User: The target is a type III secretion protein from Pseudomonadaceae.

Target sequence: MTSYRHDDAFNILRPFRHAAIWFFAWLALAQPAQATSDPDWFAQPYRYRVIDQDVRNVLAEFGRNLNVPVILSARVKGRVRGDIQAPDAGAFLKRISTAAGLTWYLKGDAIVVDSAAELASRSFNVGPFDSDALDHLLATLRHGTGVGARLDERRATLNVSGPPGYIAHVQQRLDSLRGSPGRAPSIGVRVFRGGADTEVVSNRS

Starting binder: MDKYNLEFEFENDGEYLSYTILDIEFNEFMDNFAWATFEVEYEDKDGKIKTIEVEMVLFFEDGKVVEAYVEIVTDLD

In silico complex, binder last:
Amino acid sequence: MTSYRHDDAFNILRPFRHAAIWFFAWLALAQPAQATSDPDWFAQPYRYRVIDQDVRNVLAEFGRNLNVPVILSARVKGRVRGDIQAPDAGAFLKRISTAAGLTWYLKGDAIVVDSAAELASRSFNVGPFDSDALDHLLATLRHGTGVGARLDERRATLNVSGPPGYIAHVQQRLDSLRGSPGRAPSIGVRVFRGGADTEVVSNRS
Amino acid sequence: MDKYNLEFEFENDGEYLSYTILDIEFNEFMDNFAWATFEVEYEDKDGKIKTIEVEMVLFFEDGKVVEAYVEIVTDLD
């Protein structure tokens, strides 16, 4: 049985006048990219101090403060203690991840966070791939904590370590390079009390 | 009307009843996702109505939600 309630979306707050924002936004958009493989937020100053806080709240606030989507697996849980702070967002995320026993990696523009409790390894045959495409992929895979992807050129293999979701992500990226279309993602939400797995459920009317 | 056509599933054998959108926040520069807060009602196995607050990230294509991820769940009861 499906039951729906709706509220209208709340207004997005815009504290500044458009004329000034447009001028600065134009200048920011005109600047050359610093590095194509680095996310924009990685080197931003991040002034947030954690003494003792739920790690899901820390990471959710991290994403909101940087305007970056953060995807938290259900295995992400626990508290972060010990007066954690860092000079920039990348260092902060690394320190939180290390302190809470987590991994993170990038999936498009989103930060995906999972537990470091169960790591796996897999080797992929990459001999058929264009070297420039493979180098680009490897550049995007170097960001993360608790994950790794290393090319063995002699054997034409990519050795990948991380949580199963990271390994699946790398598989999907390699499948896209082969020209195989990936499956369209399913849409939905699964909610579990006390740390349920995050899962996409079909969007239905 | 269901603006986002979301359904919720529970590990505790709860039966989903309804949700209400409490808040949704879009970023002007990156408009393919939003942070949203829902109030979700369900009936537990004992027949008692329970309420939770769910904070989540929604991803959009062509104005429709294509992915949704739970960040924070808070019991309101």

Advisor: Nothing here is measured: every structure and every effect on binding is a model's prediction.

User: How does the first trial, W35K with V57T and V73Y, look for binding?

Advisor: Poor; predicted binding deteriorates sharply. In the starting binder, Trp35 lies against the target's Arg64 and Asn67, Val57 grazes Pro69 and Val70, and Val73 rests on Val191. The variant has no reliable placement, so its contacts are unknown. Lysine near Arg64 could be repelled, or tyrosine could crowd Val191.

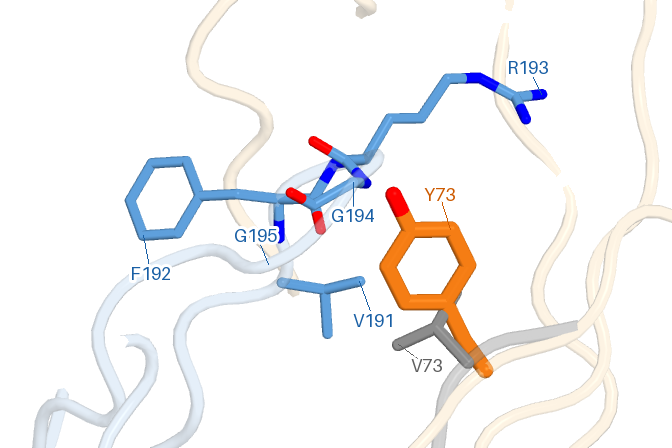
V73Y on the earlier pose near target Val191 and Arg193, with the old side chain gray, the new orange and target residues blue. Here and below, any dashes link polar atoms that lie close in one sampled model; only those that persist from model to model count as bonds in the text.

User: Give me a call on Y4F with I24F: keep, cut, or indifferent?

Advisor: Cut; modelled binding worsens greatly, with no dependable pose. The binder's loop residue Tyr4 only brushes target Asn203, and Ile24 in strand 2 makes no lasting contact, so the contacts don't explain the loss.

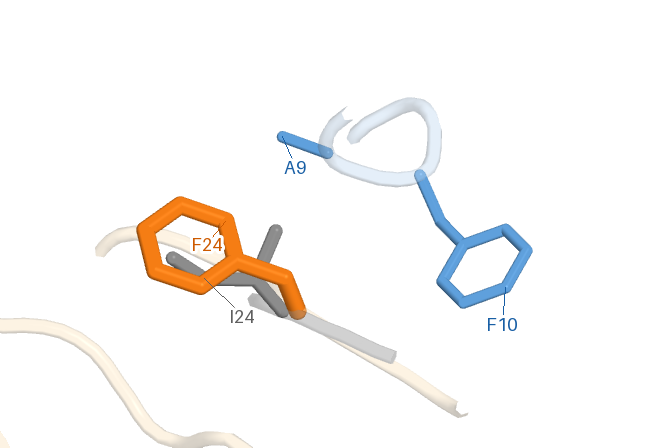
I24F on the earlier pose, with target Ala9 and Phe10.

User: Would the W35N, Y69I variant outcompete the incumbent, the best design so far?

Advisor: No, it is predicted to lose badly. The substitutions replace the binder rings covering target Arg64 and Asn67 (Trp35) and Ile71 (Tyr69). Smaller side chains may leave those surfaces uncovered, but the variant cannot be placed well enough to tell.

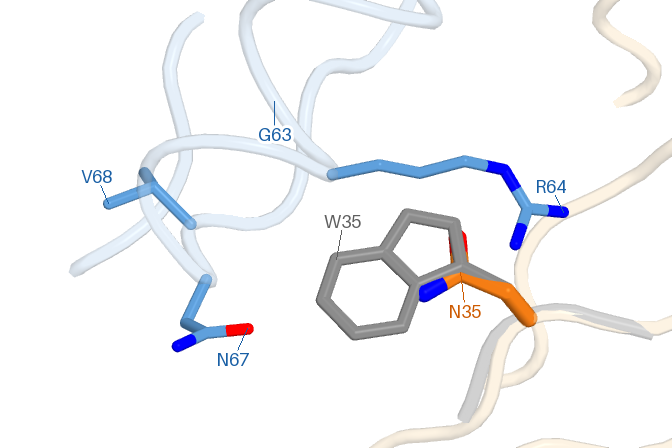
W35N on the earlier pose, with target Arg64, Asn67 and Val68.

User: Is the Y69K, I72V variant a weaker or stronger partner?

Advisor: Much weaker, by prediction, with no clear docking position. Both sites lie in binder strand 5, where Tyr69 meets target Ile71 and Ile72 meets Arg56 and Asn57. Trading a ring for a charge and shortening the isoleucine could each cost packing.

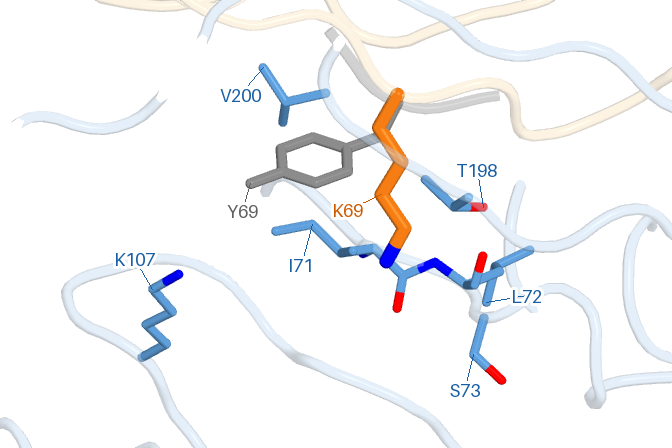
Y69K on the earlier pose, with target Ile71 and Lys107.

User: What do L17K and E67G do to affinity?

Advisor: They reduce predicted affinity steeply and leave the pose unresolved. Binder Leu17 has no regular target contact, while Glu67 leans on target Pro185. Glycine removes that side chain and may loosen strand 5.

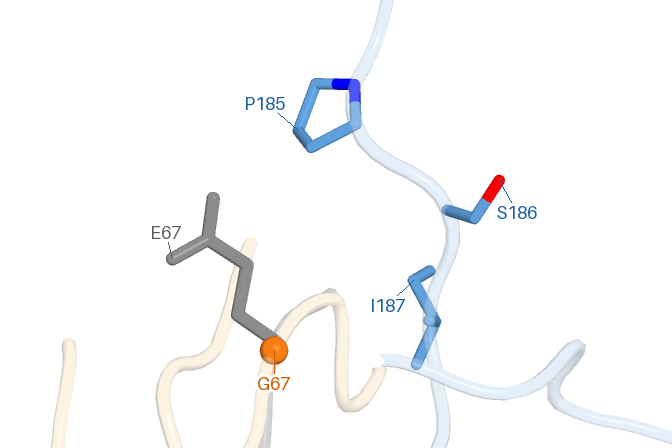
E67G on the earlier pose, with target Pro185, Ser186 and Ile187.

User: How do T20K, K50R and E67Y look?

Advisor: Poor; computed binding falls a long way, and no credible pose emerges. Binder Thr20 holds no contact and Lys50 just skims target Arg193. Glu67, on target Pro185, is the clearest contact altered, though that doesn't establish it as the cause.

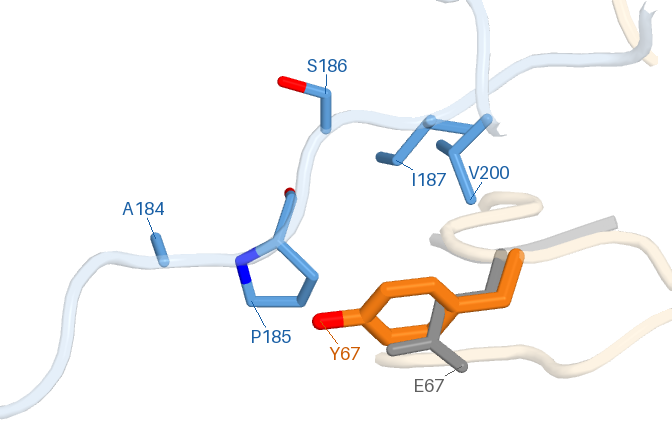
E67Y on the earlier pose, with target Pro185, Ile187 and Val200.

User: Keep, cut, or indifferent on D2Y with N27Y?

Advisor: Cut; expected binding is far worse, and the placement uncertain. Binder Asp2 hardly reaches target Arg204, but Asn27 in strand 2 hydrogen-bonds to Asn67. A bulky tyrosine may be unable to reproduce that short polar link.

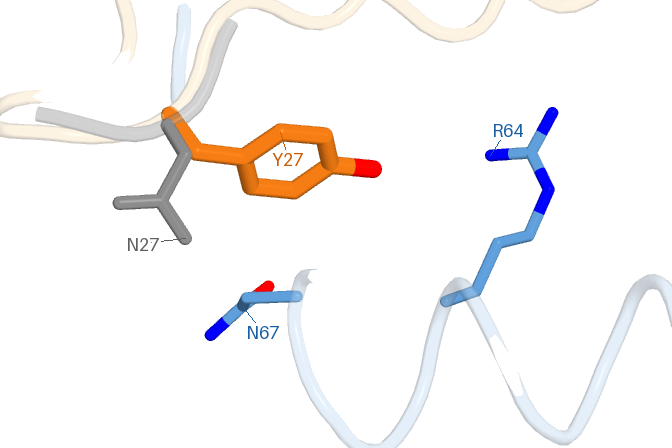
N27Y on the earlier pose, with target Arg64 and Asn67.

User: Would the I21S, E28L variant outcompete the incumbent?

Advisor: No, the model has it losing heavily, without a settled pose. Neither binder residue, Ile21 in strand 2 or Glu28 in a loop, touches the target consistently, so the contacts offer no explanation.

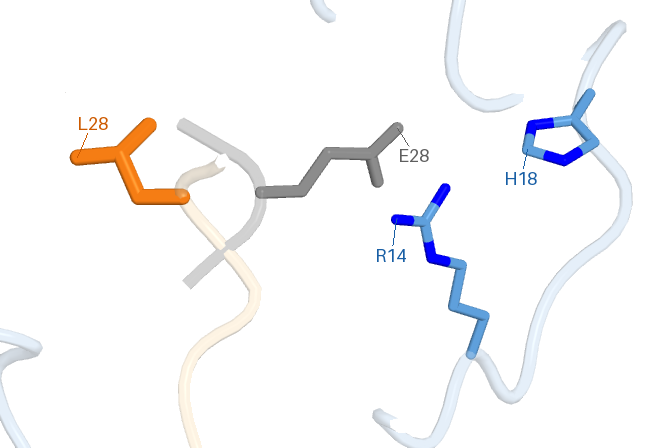
E28L on the earlier pose, with target Arg14 and His18.

User: Is the N5D, E25R, Y69H variant a weaker or stronger partner?

Advisor: Stronger, the prediction says, and it becomes the incumbent. Binder Glu25 forms a salt bridge with target Arg64; Arg25 instead hydrogen-bonds to that residue's backbone and to Asn67. The binder's Glu55 and Glu71 now pair with Arg64, which may offset the charge reversal. His69 preserves the tyrosine's packing on target Ile71, and position 5 stays peripheral. Binder Glu7 also gains a backbone hydrogen bond to target Val189. No single substitution can be credited.

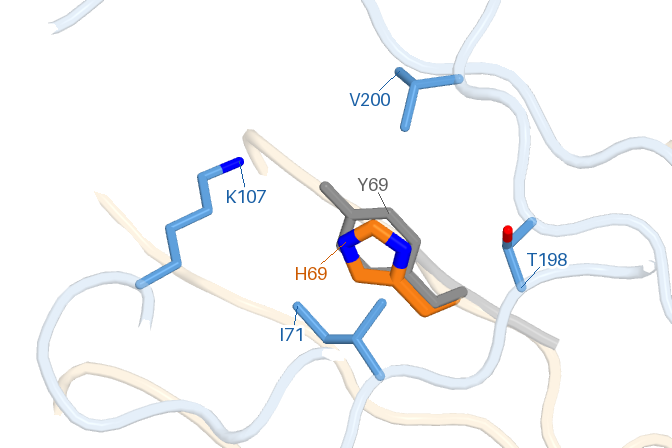
Y69H with target Ile71, Lys107, Thr198 and Val200.

User: What do Y16F and E71Q do to affinity?

Advisor: They raise predicted affinity, and both carry forward. Binder position 16 has no stable contact either way. Gln71 gives up the glutamate's salt bridge to target Arg64, keeps its backbone bond to Arg56 and packing on Ala60, and adds contact with Leu72 and a hydrogen bond to the target's Val70 backbone. Unlike a carboxylate, an amide can donate to a backbone carbonyl, which may explain the gain. Elsewhere, the binder's own Val70 bonds to target Thr198, while Arg25 loses its bond to the Arg64 backbone.

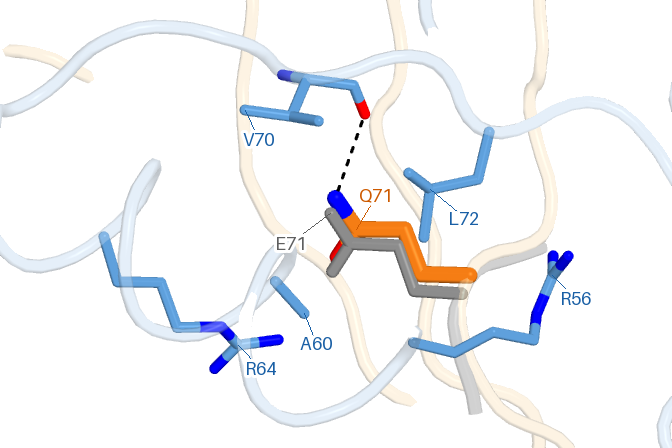
E71Q with target Arg56, Ala60, Arg64, Val70 and Leu72.

User: How do L6N, E11L and F59M look for binding?

Advisor: Poor; modelled binding deteriorates in a different pose, so the incumbent stays. Asn6 loses the leucine's contact with target Ile187, and Leu11 loses the glutamate's backbone bond to Val191 and packing on Phe192. Binder Phe59 spans target Pro69, Ile71 and Ala110, whereas Met59 reaches only Pro69. That nonpolar patch may prefer a broad ring.

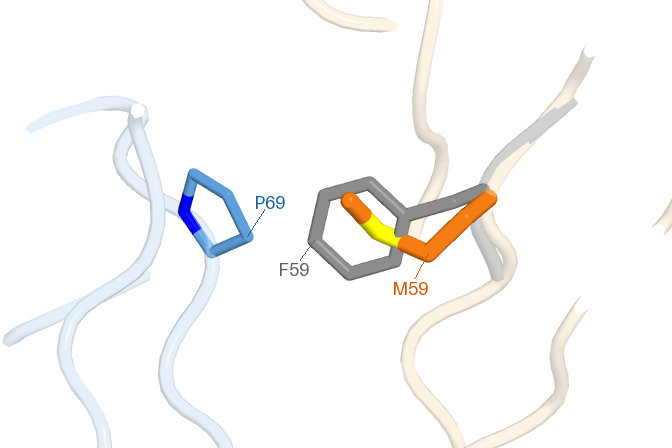
F59M beside target Pro69, with the old binder laid onto the new pose.

User: Give me a call on W35F with Q71Y.

Advisor: Cut; predicted binding worsens greatly and the pose shifts. Binder Trp35 covers target Arg64, Asn67 and Val68, while the smaller Phe35 meets Gly63 and Arg64. Tyr71 retains the glutamine's contacts and adds packing on target Val70. Binder Arg25, Asn27 and Phe33 gain contacts around target Arg64 and Asn67, but Leu6 leaves Ile187, and Glu9 loses its Val189 backbone bond and Arg190 salt bridge. The changed ring sizes may tip the binder away from that target strand.

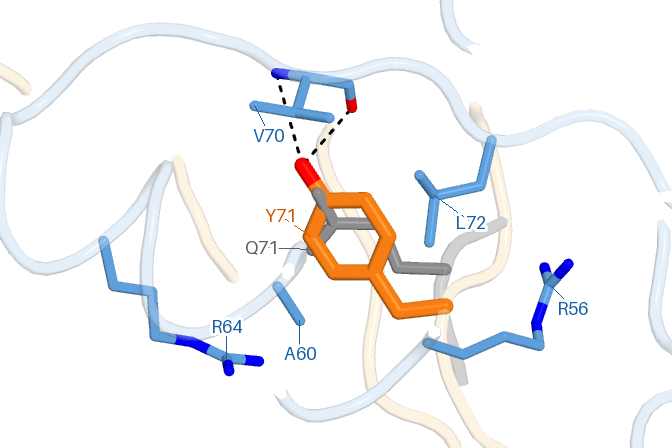
Q71Y with target Arg56, Ala60, Arg64, Val70 and Leu72.

User: Would the E9N, M30K variant outcompete the incumbent?

Advisor: Yes, it is expected to, and it takes over. In binder strand 1, Asn9 drops the salt bridge to target Arg190 but still lies against it and keeps the backbone bonds to Val189 and Val191. In a loop, Lys30 turns methionine's packing on target Asp109 into a salt bridge. That charge match plausibly helps, though it isn't tested alone. The gain comes despite binder Leu6 leaving Ile187, and binder Glu11 and Val70 losing backbone bonds to Val191 and Thr198, respectively.

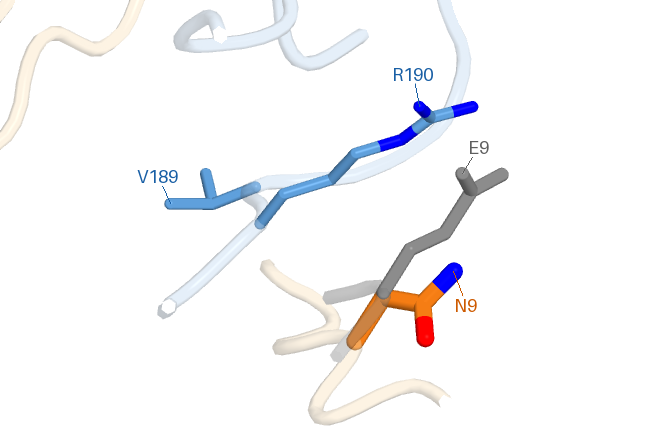
E9N with target Val189 and Arg190.

User: Is the Q71M, V73I variant a weaker or stronger partner?

Advisor: Weaker in the model, so it is dropped. Met71 adds packing on target Val70 but loses the hydrogen bond to its backbone, perhaps a poor trade. Ile73 rests on target Val191, as valine does. Binder Asp13 gains a bond to the backbone of target Arg193, while Ile72 loses contact with Arg56.

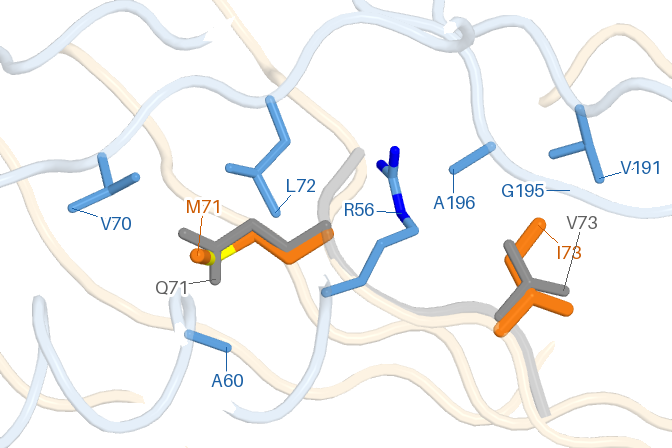
Q71M and V73I with target Arg56, Ala60, Val70, Leu72 and Val191.

User: What do D5N and M56A do to affinity?

Advisor: They leave predicted affinity about level, and the incumbent stands. Binder Asn5 hydrogen-bonds to target Asn203, which aspartate only brushes, while Ala56 loses the methionine's packing on Val189. The effects may cancel, or both may be small.

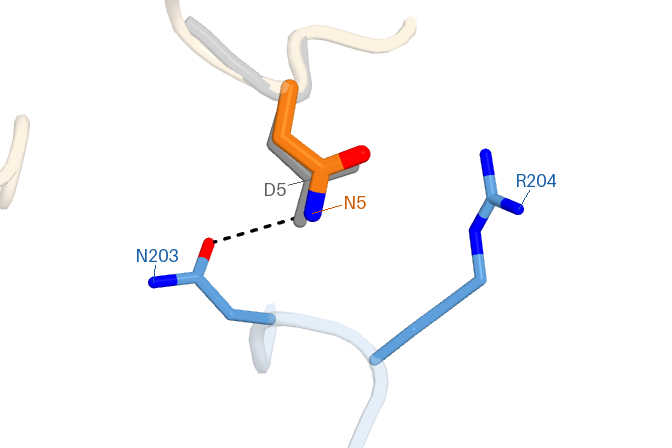
D5N near target Asn203 and Arg204, with the old binder laid onto the new pose.

User: Which design is best overall?

Advisor: The one carrying N5D, E9N, Y16F, E25R, M30K, Y69H and E71Q. It is predicted to bind far better than the start, with a confidently modelled interface.

Final binder: MDKYDLEFNFENDGEFLSYTILDIRFNEFKDNFAWATFEVEYEDKDGKIKTIEVEMVLFFEDGKVVEAHVQIVTDLD

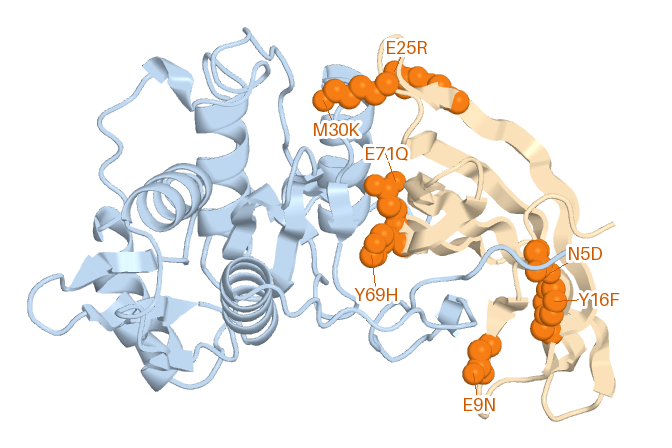
The whole final complex, target pale blue and binder pale orange, with side chains that differ from the start as orange spheres.

User: What does this target want from a binder?

Advisor: The predictions favor backbone pairing with target Val189 and Val191 through binder positions 7 and 9, supported by nonpolar Phe8, Phe10 and Val73. They also favor broad rings: Trp35 over target Arg64, Asn67 and Val68, Phe33 on Pro69, Phe59 across Pro69, Ile71 and Ala110, and histidine or tyrosine at 69 against Ile71.

Along the target's helix, binder Val70 and Gln71 bond through their backbones to Arg56, and Ile72 packs on Arg56 and Asn57. The amide at 71 also reaches the target's Val70 backbone, while Arg25 and Asn27 supply hydrogen bonds around Asn67. Complementary charges complete the interface: binder Lys30 with Asp109, Glu11 with Arg190, Glu55 with Arg64, and Asp75 with Arg193.

The predictions argue against shrinking Trp35 or Phe59, swapping Gln71 for methionine or tyrosine, and assuming that residues without target contacts are free to change. Since every trial combines substitutions, these preferences remain inferences.